Interviewer: How does a nanobody grip a site that mixes aromatic rings, acidic side chains and exposed backbone? The target is demethylmenaquinone methyltransferase from Corynebacterium.

Its sequence is: MSNSFPPPPSAPEIARANRFHWDSDAEDYHRAHPEYLQGFNWCPEMLTEGEVRLLGDVSESRVLEIGCGSAPCSRWLAEDGVGFITAFDLSAGMLARAGKNHGAHLVQADALHLPYLDHSFEVAFSAFGAIPFIRDLDALFAEVSRVLVPGGRFVYSVNHPMRWIFVDDPNSFQVYASYFEEGYTEFDEAGTPTYAEFQHKVGDHIRALGKAGFIIEDMLEPEWPEELTQNWGQWSPERGRIFPGTAIFTARLPY

The starting nanobody is: EVQLLESGGGLVQPGGSLRLSCAASGFILISATLSWVRQAPGKGPEWVSGIHWKTDNTYYADSVKGRFTISRDNSKNTLYLQMNSLRAEDTAVYYCAKERGGFFSLGGFYRGQGTLVTVSS

Backbone model:
Amino acid sequence: MSNSFPPPPSAPEIARANRFHWDSDAEDYHRAHPEYLQGFNWCPEMLTEGEVRLLGDVSESRVLEIGCGSAPCSRWLAEDGVGFITAFDLSAGMLARAGKNHGAHLVQADALHLPYLDHSFEVAFSAFGAIPFIRDLDALFAEVSRVLVPGGRFVYSVNHPMRWIFVDDPNSFQVYASYFEEGYTEFDEAGTPTYAEFQHKVGDHIRALGKAGFIIEDMLEPEWPEELTQNWGQWSPERGRIFPGTAIFTARLPY
Amino acid sequence: EVQLLESGGGLVQPGGSLRLSCAASGFILISATLSWVRQAPGKGPEWVSGIHWKTDNTYYADSVKGRFTISRDNSKNTLYLQMNSLRAEDTAVYYCAKERGGFFSLGGFYRGQGTLVTVSS
């Protein structure tokens, strides 16, 4: 009787819950990750765009950042000489922490309903951002495909789909959850959703990219660097030295 | 707002038992993954036990397996830790903990002020 799980939230309920969460958590998130948020890091492993150049030469490109938070990646790109950079996030609280004179055009928007015309960008990216918070990858990637030009590139990083299976203890290798779990939703005492996240399997990413017309170029799985000794939430140096904490997909539309 | 309040600690002799409680508010317990974590004097935090939000499967650190039992009462929004066969090395402040953002690595934990368990003859 008391183990009844509330019904899965709708897409509008997911968006409202995650907007609420990130509006409420913005200050604490920035306090927890000051070094990460000072540049363009693709992931908690501290892999920087300056080192890996996954976006390529964007000096003549219109670039879109998806789920930008306080937009440290877009700020870095503007300073590095991007042609044009715009970025969006669902959370006004996260965007407010970007400050003034950012160098990018910041927009509050829902990734499932992008406020851009078809074929507006040469490159779109998401750096450890919005994708786990969206149930419908097909809808998301259709919108990304729509706003990219032919030959346009899509590069994104997510927490590795396999890391969901471990217990909360960052120092334990105990597996307790199914890789095939669909999602996780938290509710307040009134039963209102307050947070939602969705594990998308590696196969789900590949299938959704293919359905949206992308050619998949690569999937990177960064190693935890030896000198990085701090945890990131449930992920630790002990785990990160033997399991990837992050997956980065690179993809391109045909010309 | 998420709040967690631990209680039930105290002084107990080796071989004794205690039952810890964690009253949760700001979220419904059945939808969240929760853990017990302890911190002995001069040591870092040590994960003790957890309960899976969906399956109710329980998990334990090797140091407490067979002696401790985690449970929850969803009608009271309360998590429990039954501690039996207590040993001196179980002396610690005990916290219940909730990961911010579920299973994704968003960083940070909610936890309360903790409750002190002292095992001494």
């Amino acid at each position: 009787m008391s183990n009844s799980f509330p019904p899965p939230p709708s897409a509008p309920e997911i968006a409202r819950a995650n907007r609420f969460h990130w509006d409420s958590d913005a200050e604490d998130y920035h306090r927890a990750h000051p070094e990460y948020l000072q540049g363009f890091n693709w992931c908690p492993e501290m892999l920087t765009e300056g080192e890996v150049r996954l976006l390529g030469d964007v000096s003549e490109s219109r670039v879109l950042e998806i789920g930008c938070g306080s937009a440290p990646c877009s700020r870095w790109l503007a300073e590095d000489g991007v042609g044009f950079i715009t970025a969006f996030d669902l959370s006004a609280g996260m965007l407010a922490r970007a400050g003034k004179n950012h160098g990018a055009h910041l927009v509050q928007a829902d990734a499932l309903h992008l406020p851009y015309l078809d074929h507006s960008f040469e490159v779109a990216f998401s750096a450890f951002g919005a994708i786990p918070f969206i149930r419908d990858l097909d809808a998301l990637f259709a919108e990304v495909s729509r706003v990219l030009v032919p030959g346009g590139r899509f590069v994104y990083s997510v927490n590795h789909p396999m890391r969901w299976i471990f217990v909360d203890d960052p120092n334990s290798f105990q597996v307790y959850a199914s890789y095939f779990e669909e999602g996780y939703t938290e509710f307040d005492e009134a039963g209102t959703p307050t947070y939602a996240e969705f594990q998308h399997k590696v196969g789900d990413h590949i299938r959704a990219l293919g359905k949206a017309g992308f050619i998949i170029e690569d999937m990177l799985e960064p190693e935890w660097p030896e000198e990085l000794t701090q945890n990131w939430g449930q992920w630790s140096p002990e785990r990160g030295r033997i399991f990837p904490g992050t997956a980065i997909f690179t993809a391109r539309l045909p010309y | 707002e998420v709040q967690l309040l631990e209680s039930g600690g105290g002084l107990v002799q080796p071989g004794g038992s205690l039952r810890l409680s964690c009253a949760a508010s700001g979220f419904i317990l059945i939808s969240a993954t929760l853990s017990w974590v302890r911190q002995a004097p001069g040591k870092g935090p040590e994960w003790v036990s957890g309960i899976h939000w969906k399956t109710d499967n329980t998990y334990y650190a090797d140091s407490v397996k067979g002696r401790f039992t985690i449970s929850r009462d969803n009608s009271k929004n309360t998590l429990y830790l039954q501690m039996n066969s207590l040993r001196a090395e179980d002396t610690a402040v005990y916290y219940c903990a909730k990961e911010r953002g579920g299973f994704f690595s968003l960083g940070g934990f909610y936890r309360g002020q903790g409750t002190l368990v002292t095992v001494s003859s």

Designer: Every structure and outcome here comes from computation rather than measurement. Numbering is sequential along each chain, without an antibody scheme.

Interviewer: In the binder's CDR1, Ile28 contacts target Pro6, Phe187 and Glu189, while Ser35 grazes target Asp168. Say whether I28W with S35N raises predicted binding.

Designer: It doesn't; binding is predicted flat, so the starting design remains the current lead. Trp28 keeps a backbone hydrogen bond to target Phe187 but leaves Glu189, and Asn35 hydrogen-bonds to target Asp168. Gains and losses may cancel.

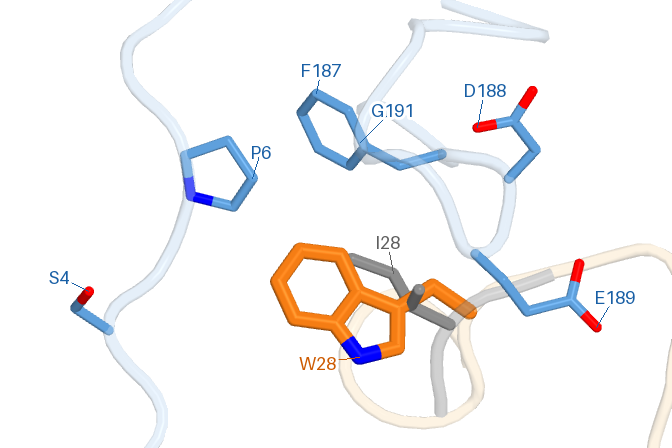
I28W near target Pro6, Phe187 and Glu189, with the old side chain gray, the new orange and target residues blue. Here and below, any dashes link polar atoms that lie close in one sampled model; the text counts only contacts that most of the models share.

Interviewer: In CDR3, Gly102 skims target Tyr184 and Tyr195, while Leu106 contacts target Trp22 and His33. Which direction does binding move with G102Y and L106G?

Designer: Upward, in the prediction, and both carry forward. Tyr102 rests against target Trp164 and Tyr184 and hydrogen-bonds to Tyr176 and Tyr195. Gly106 pairs backbones with target Gly233. Added packing or a more pliable loop could be responsible.

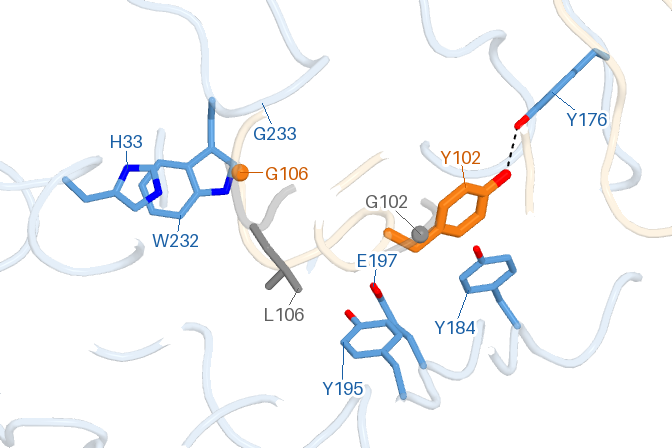
G102Y and L106G near target Tyr176, Tyr184 and Gly233.

Interviewer: Ser31 touches target Phe187. In CDR2, Tyr59 lies against target Val167, Gln174 and Tyr176, bonding to the last one's backbone. Do S31M and Y59M bring stronger binding than the current lead's?

Designer: No, predicted binding weakens. Met31 adds target Phe5 and Pro6, while Met59 keeps the packing without the hydrogen bond. Methionine may suit either site poorly, but the pair doesn't reveal which.

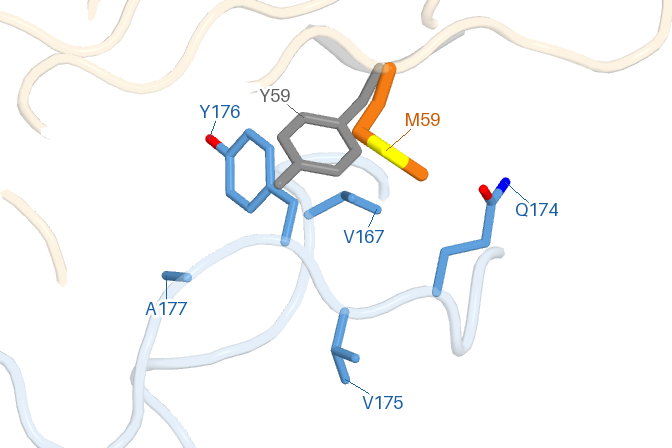
Y59M beside target Val167, Gln174 and Tyr176.

Interviewer: CDR3's Gly101 brushes target His21, Glu186 and Tyr195, and Phe109 touches target Gln234. Say whether G101R with F109Y raises binding.

Designer: It doesn't; it lowers predicted binding. Arg101 forms a salt bridge with target Asp168, but Tyr109 has no stable contact, and binder Arg100 loses its bridge to target Asp28. Bulk at 101 may disturb the loop.

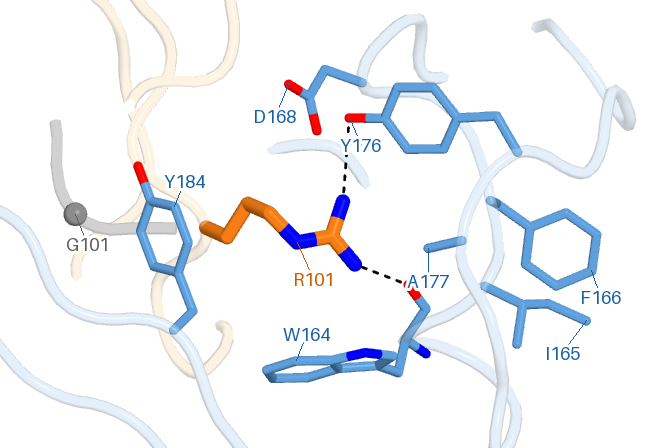
G101R near target Trp164, Asp168 and Tyr176, with the old binder overlaid on the new pose.

Interviewer: CDR3's Glu99 sits near target Asp168, and Phe104 nestles among target Trp22, Phe128, Gly129, Pro132 and Phe133. Where does binding move with E99H and F104Y?

Designer: Upward, as modelled, making this mutant the current lead. His99 hydrogen-bonds to target Gln234, and Tyr104 to target Phe128's backbone. Removing repulsion between acids and giving the ring a polar anchor are both plausible contributors.

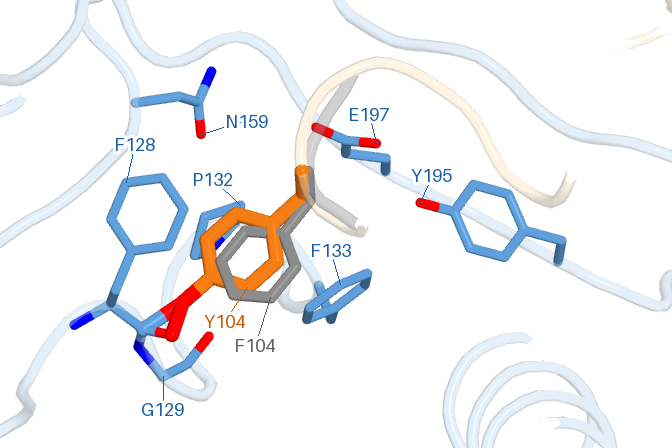
F104Y among target Phe128, Gly129 and Phe133.

Interviewer: Gly26 in CDR1 bonds through its backbone to target Glu189, and His52 in CDR2 leans on target Tyr176 and Ala177. Do G26Y and H52R strengthen binding over the current lead?

Designer: Yes, stronger binding is predicted, and both stay. Tyr26 keeps that backbone bond. Arg52 retains the packing and bridges to target Glu181, while binder Lys54 trades that acid for target Phe5. Arginine may be the better-placed partner, though neither change is isolated.

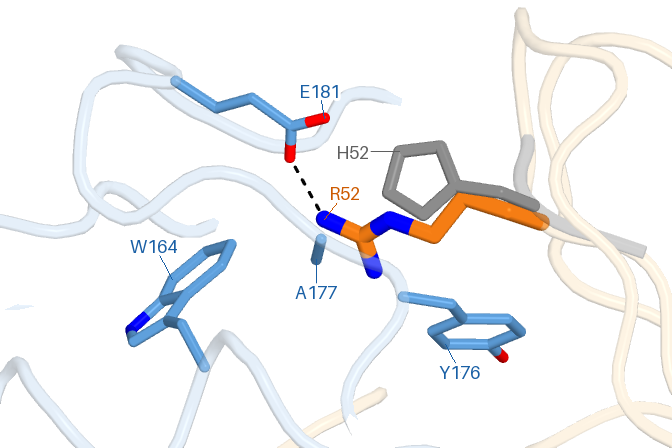
H52R beside target Tyr176, Ala177 and Glu181.

Interviewer: Tyr59 now also touches target Ser172 and hydrogen-bonds to Asp169. CDR3's Phe103 rests on target Trp164. Say whether Y59R with F103L raises binding.

Designer: It doesn't; computed binding is flat, and the lead stands. Arg59 gives up target Asp169 and Ser172 but bonds to Val175's backbone. Leu103 keeps target Trp164 and a backbone bond to Glu197, suggesting that 103 can manage without a ring.

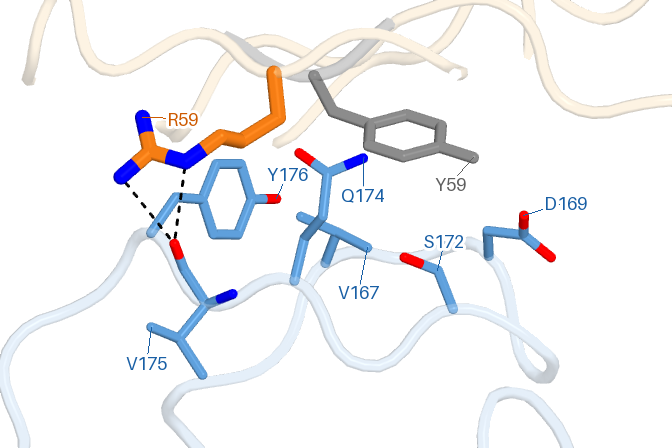
Y59R near target Asp169, Ser172 and Val175.

Interviewer: Ile28 touches target Met1, Pro6, Phe187 and Glu189, and Tyr102 touches target Trp164 and Tyr184. Which way does binding go with I28L and Y102S?

Designer: Nowhere; the prediction stays flat, and neither is kept. Leu28 holds target Pro6 and Phe187. Ser102 hydrogen-bonds to target Tyr195 and Glu197, perhaps making up for the missing ring.

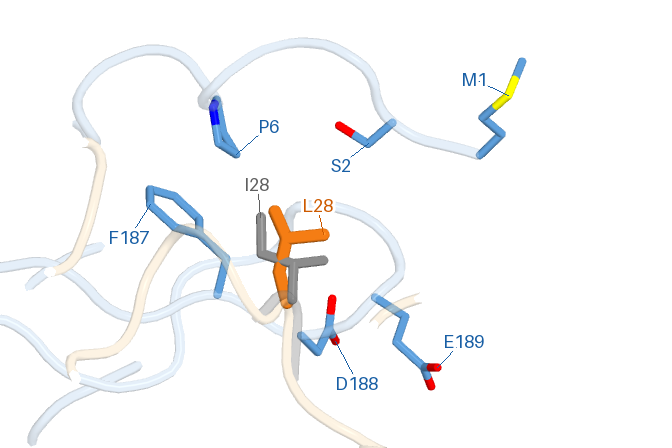
I28L beside target Met1, Pro6 and Phe187.

Interviewer: CDR2's Trp53 sits against target Phe5, Gly183 and Tyr184, while Gly101 hardly meets the target. Do W53M and G101L produce stronger binding than the current lead's?

Designer: No, predicted binding weakens sharply, and the pose shifts. Met53 only grazes target Phe5, and Leu101 presses on target Trp164. Lost aromatic packing, crowding at 101, or both may be the cause.

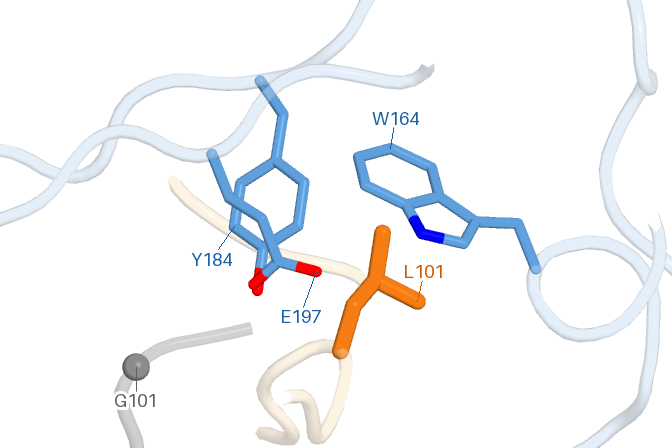
G101L near target Trp164, Tyr184 and Glu197, with the old binder overlaid on the new pose.

Interviewer: CDR1's Ile30 touches target Phe5. CDR2's Asn57 touches target Tyr176 and bonds to its backbone. Say whether I30V with N57V raises binding.

Designer: It doesn't; expected binding is level, so the lead is unchanged. Each valine keeps its predecessor's packing partner. The hydrogen bond from 57 disappears, so it seems dispensable here.

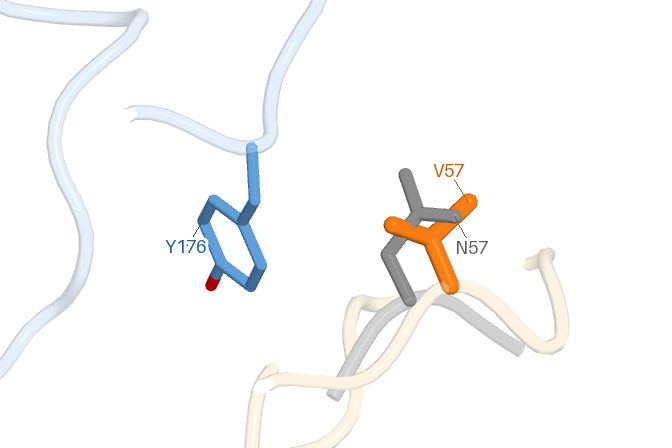
N57V beside target Tyr176.

Interviewer: CDR1's Phe27 lightly brushes target Phe187, Asp188 and Glu189, and Asn57 holds target Tyr176. Which direction does binding take with F27L and N57Q?

Designer: Steeply downward, by prediction. No reliable bound arrangement emerges, so contacts can't explain it. Phe27 might support its loop's shape, or glutamine might be too long at 57.

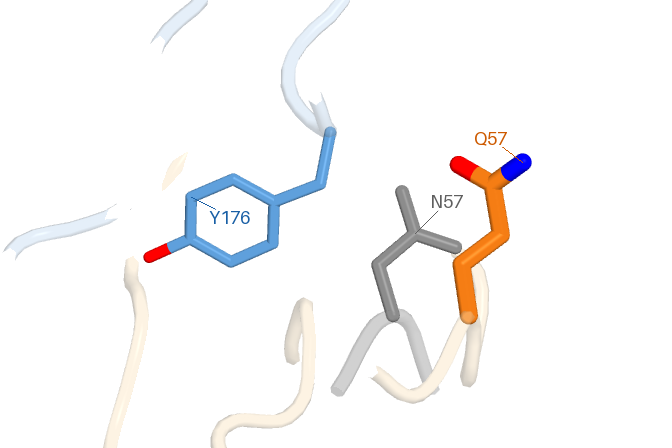
N57Q with target Tyr176.

Interviewer: Tyr59 spans target Val167, Asp169, Ser172, Gln174 and Tyr176. CDR3's Ser105 bonds through its backbone to target His33. Do Y59W and S105L give stronger binding?

Designer: No; modelled binding matches the current lead, which stays. Trp59 covers target Val167, Asp168, Asp169 and Tyr176, and Leu105 reaches target Phe133. Binder Tyr104 loses its bond to target Phe128, so lost hydrogen bonds may offset new packing.

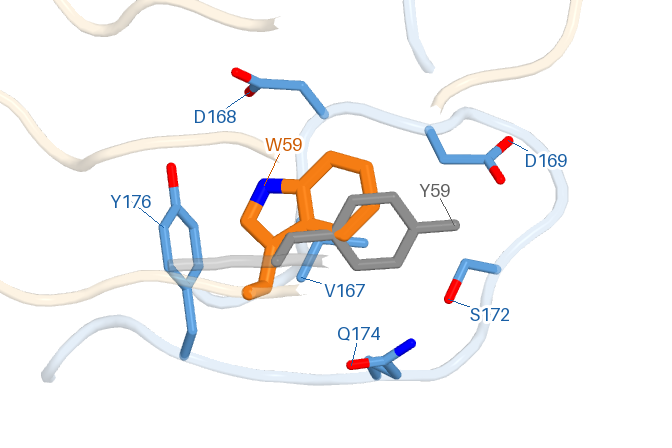
Y59W near target Val167, Asp168, Asp169 and Tyr176.

Interviewer: CDR3's Lys98 forms a salt bridge with target Glu186, and Phe103 contacts target Trp164 and Glu197. Say whether K98L with F103W raises binding.

Designer: It doesn't; it greatly lowers predicted binding, leaving no trustworthy pose to inspect. Leucine cannot pair with the acid, and tryptophan may be too bulky, but either explanation is an inference.

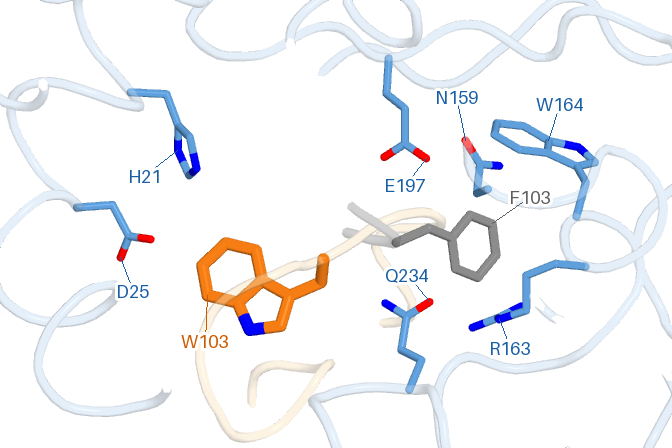
F103W with target Arg163, Trp164 and Glu197.

Interviewer: Ser31 now touches target Phe5 and Glu186 and bonds to Phe187's backbone. Tyr59 lies along the target loop containing Asp169. Where does binding move with S31G and Y59L?

Designer: Far downward, as computed. Gly31 makes only glancing contact, and Leu59 retains just target Gln174 and Tyr176. Both sites lose packing and a hydrogen bond, which probably explains the drop.

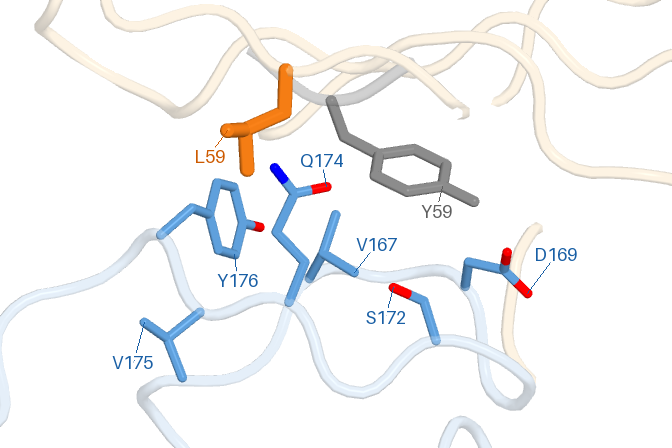
Y59L near target Asp169, Gln174 and Tyr176.

Interviewer: Trp53 contacts target Phe5, Gly183 and Tyr184, and Tyr102 contacts target Trp164 and Tyr184. Do W53Y and Y102L bring stronger binding than the current lead's?

Designer: No; predicted binding is about equal. Tyr53 keeps target Tyr184 and hydrogen-bonds to Glu181 and Gly183's backbone, while Leu102 preserves the packing. They appear to be workable substitutes, but neither carries forward.

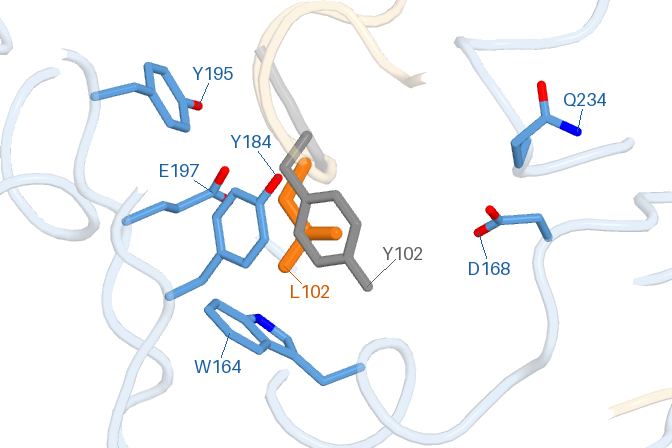
Y102L beside target Trp164 and Tyr184.

Interviewer: Which design is best overall?

Designer: The one carrying G26Y, H52R, E99H, G102Y, F104Y and L106G. Its predicted binding is far better than the start's, with a confidently modelled interface.

Its sequence is: EVQLLESGGGLVQPGGSLRLSCAASYFILISATLSWVRQAPGKGPEWVSGIRWKTDNTYYADSVKGRFTISRDNSKNTLYLQMNSLRAEDTAVYYCAKHRGYFYSGGGFYRGQGTLVTVSS

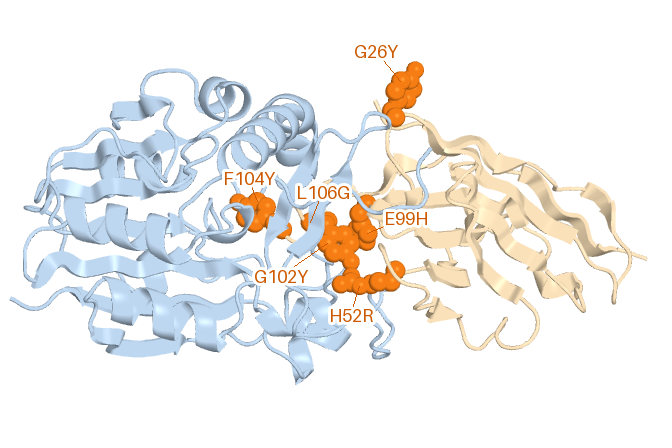
The whole complex, with the target pale blue, the binder pale orange and side chains that differ from the start as orange spheres.

Interviewer: What does this target want from a binder?

Designer: The predictions favor positive partners for its acids: binder Arg52, Lys98 and Arg100 face target Glu181, Glu186 and the Asp25 and Asp28 pair, respectively. They favor a ring at binder 53, a broad or long side chain at 59, and hydrophobic packing at 28 and 103. Binder Ser31, Tyr104 and Gly106 supply hydrogen bonds to target backbone, while 102 accepts tyrosine, leucine or serine.

They argue against an acid at binder 99, bulk at 101, and stripping the polar groups from 31 and 59 together. F27L with N57Q and K98L with F103W are also best avoided. Because every mutant carries paired changes, each single-position preference remains an inference.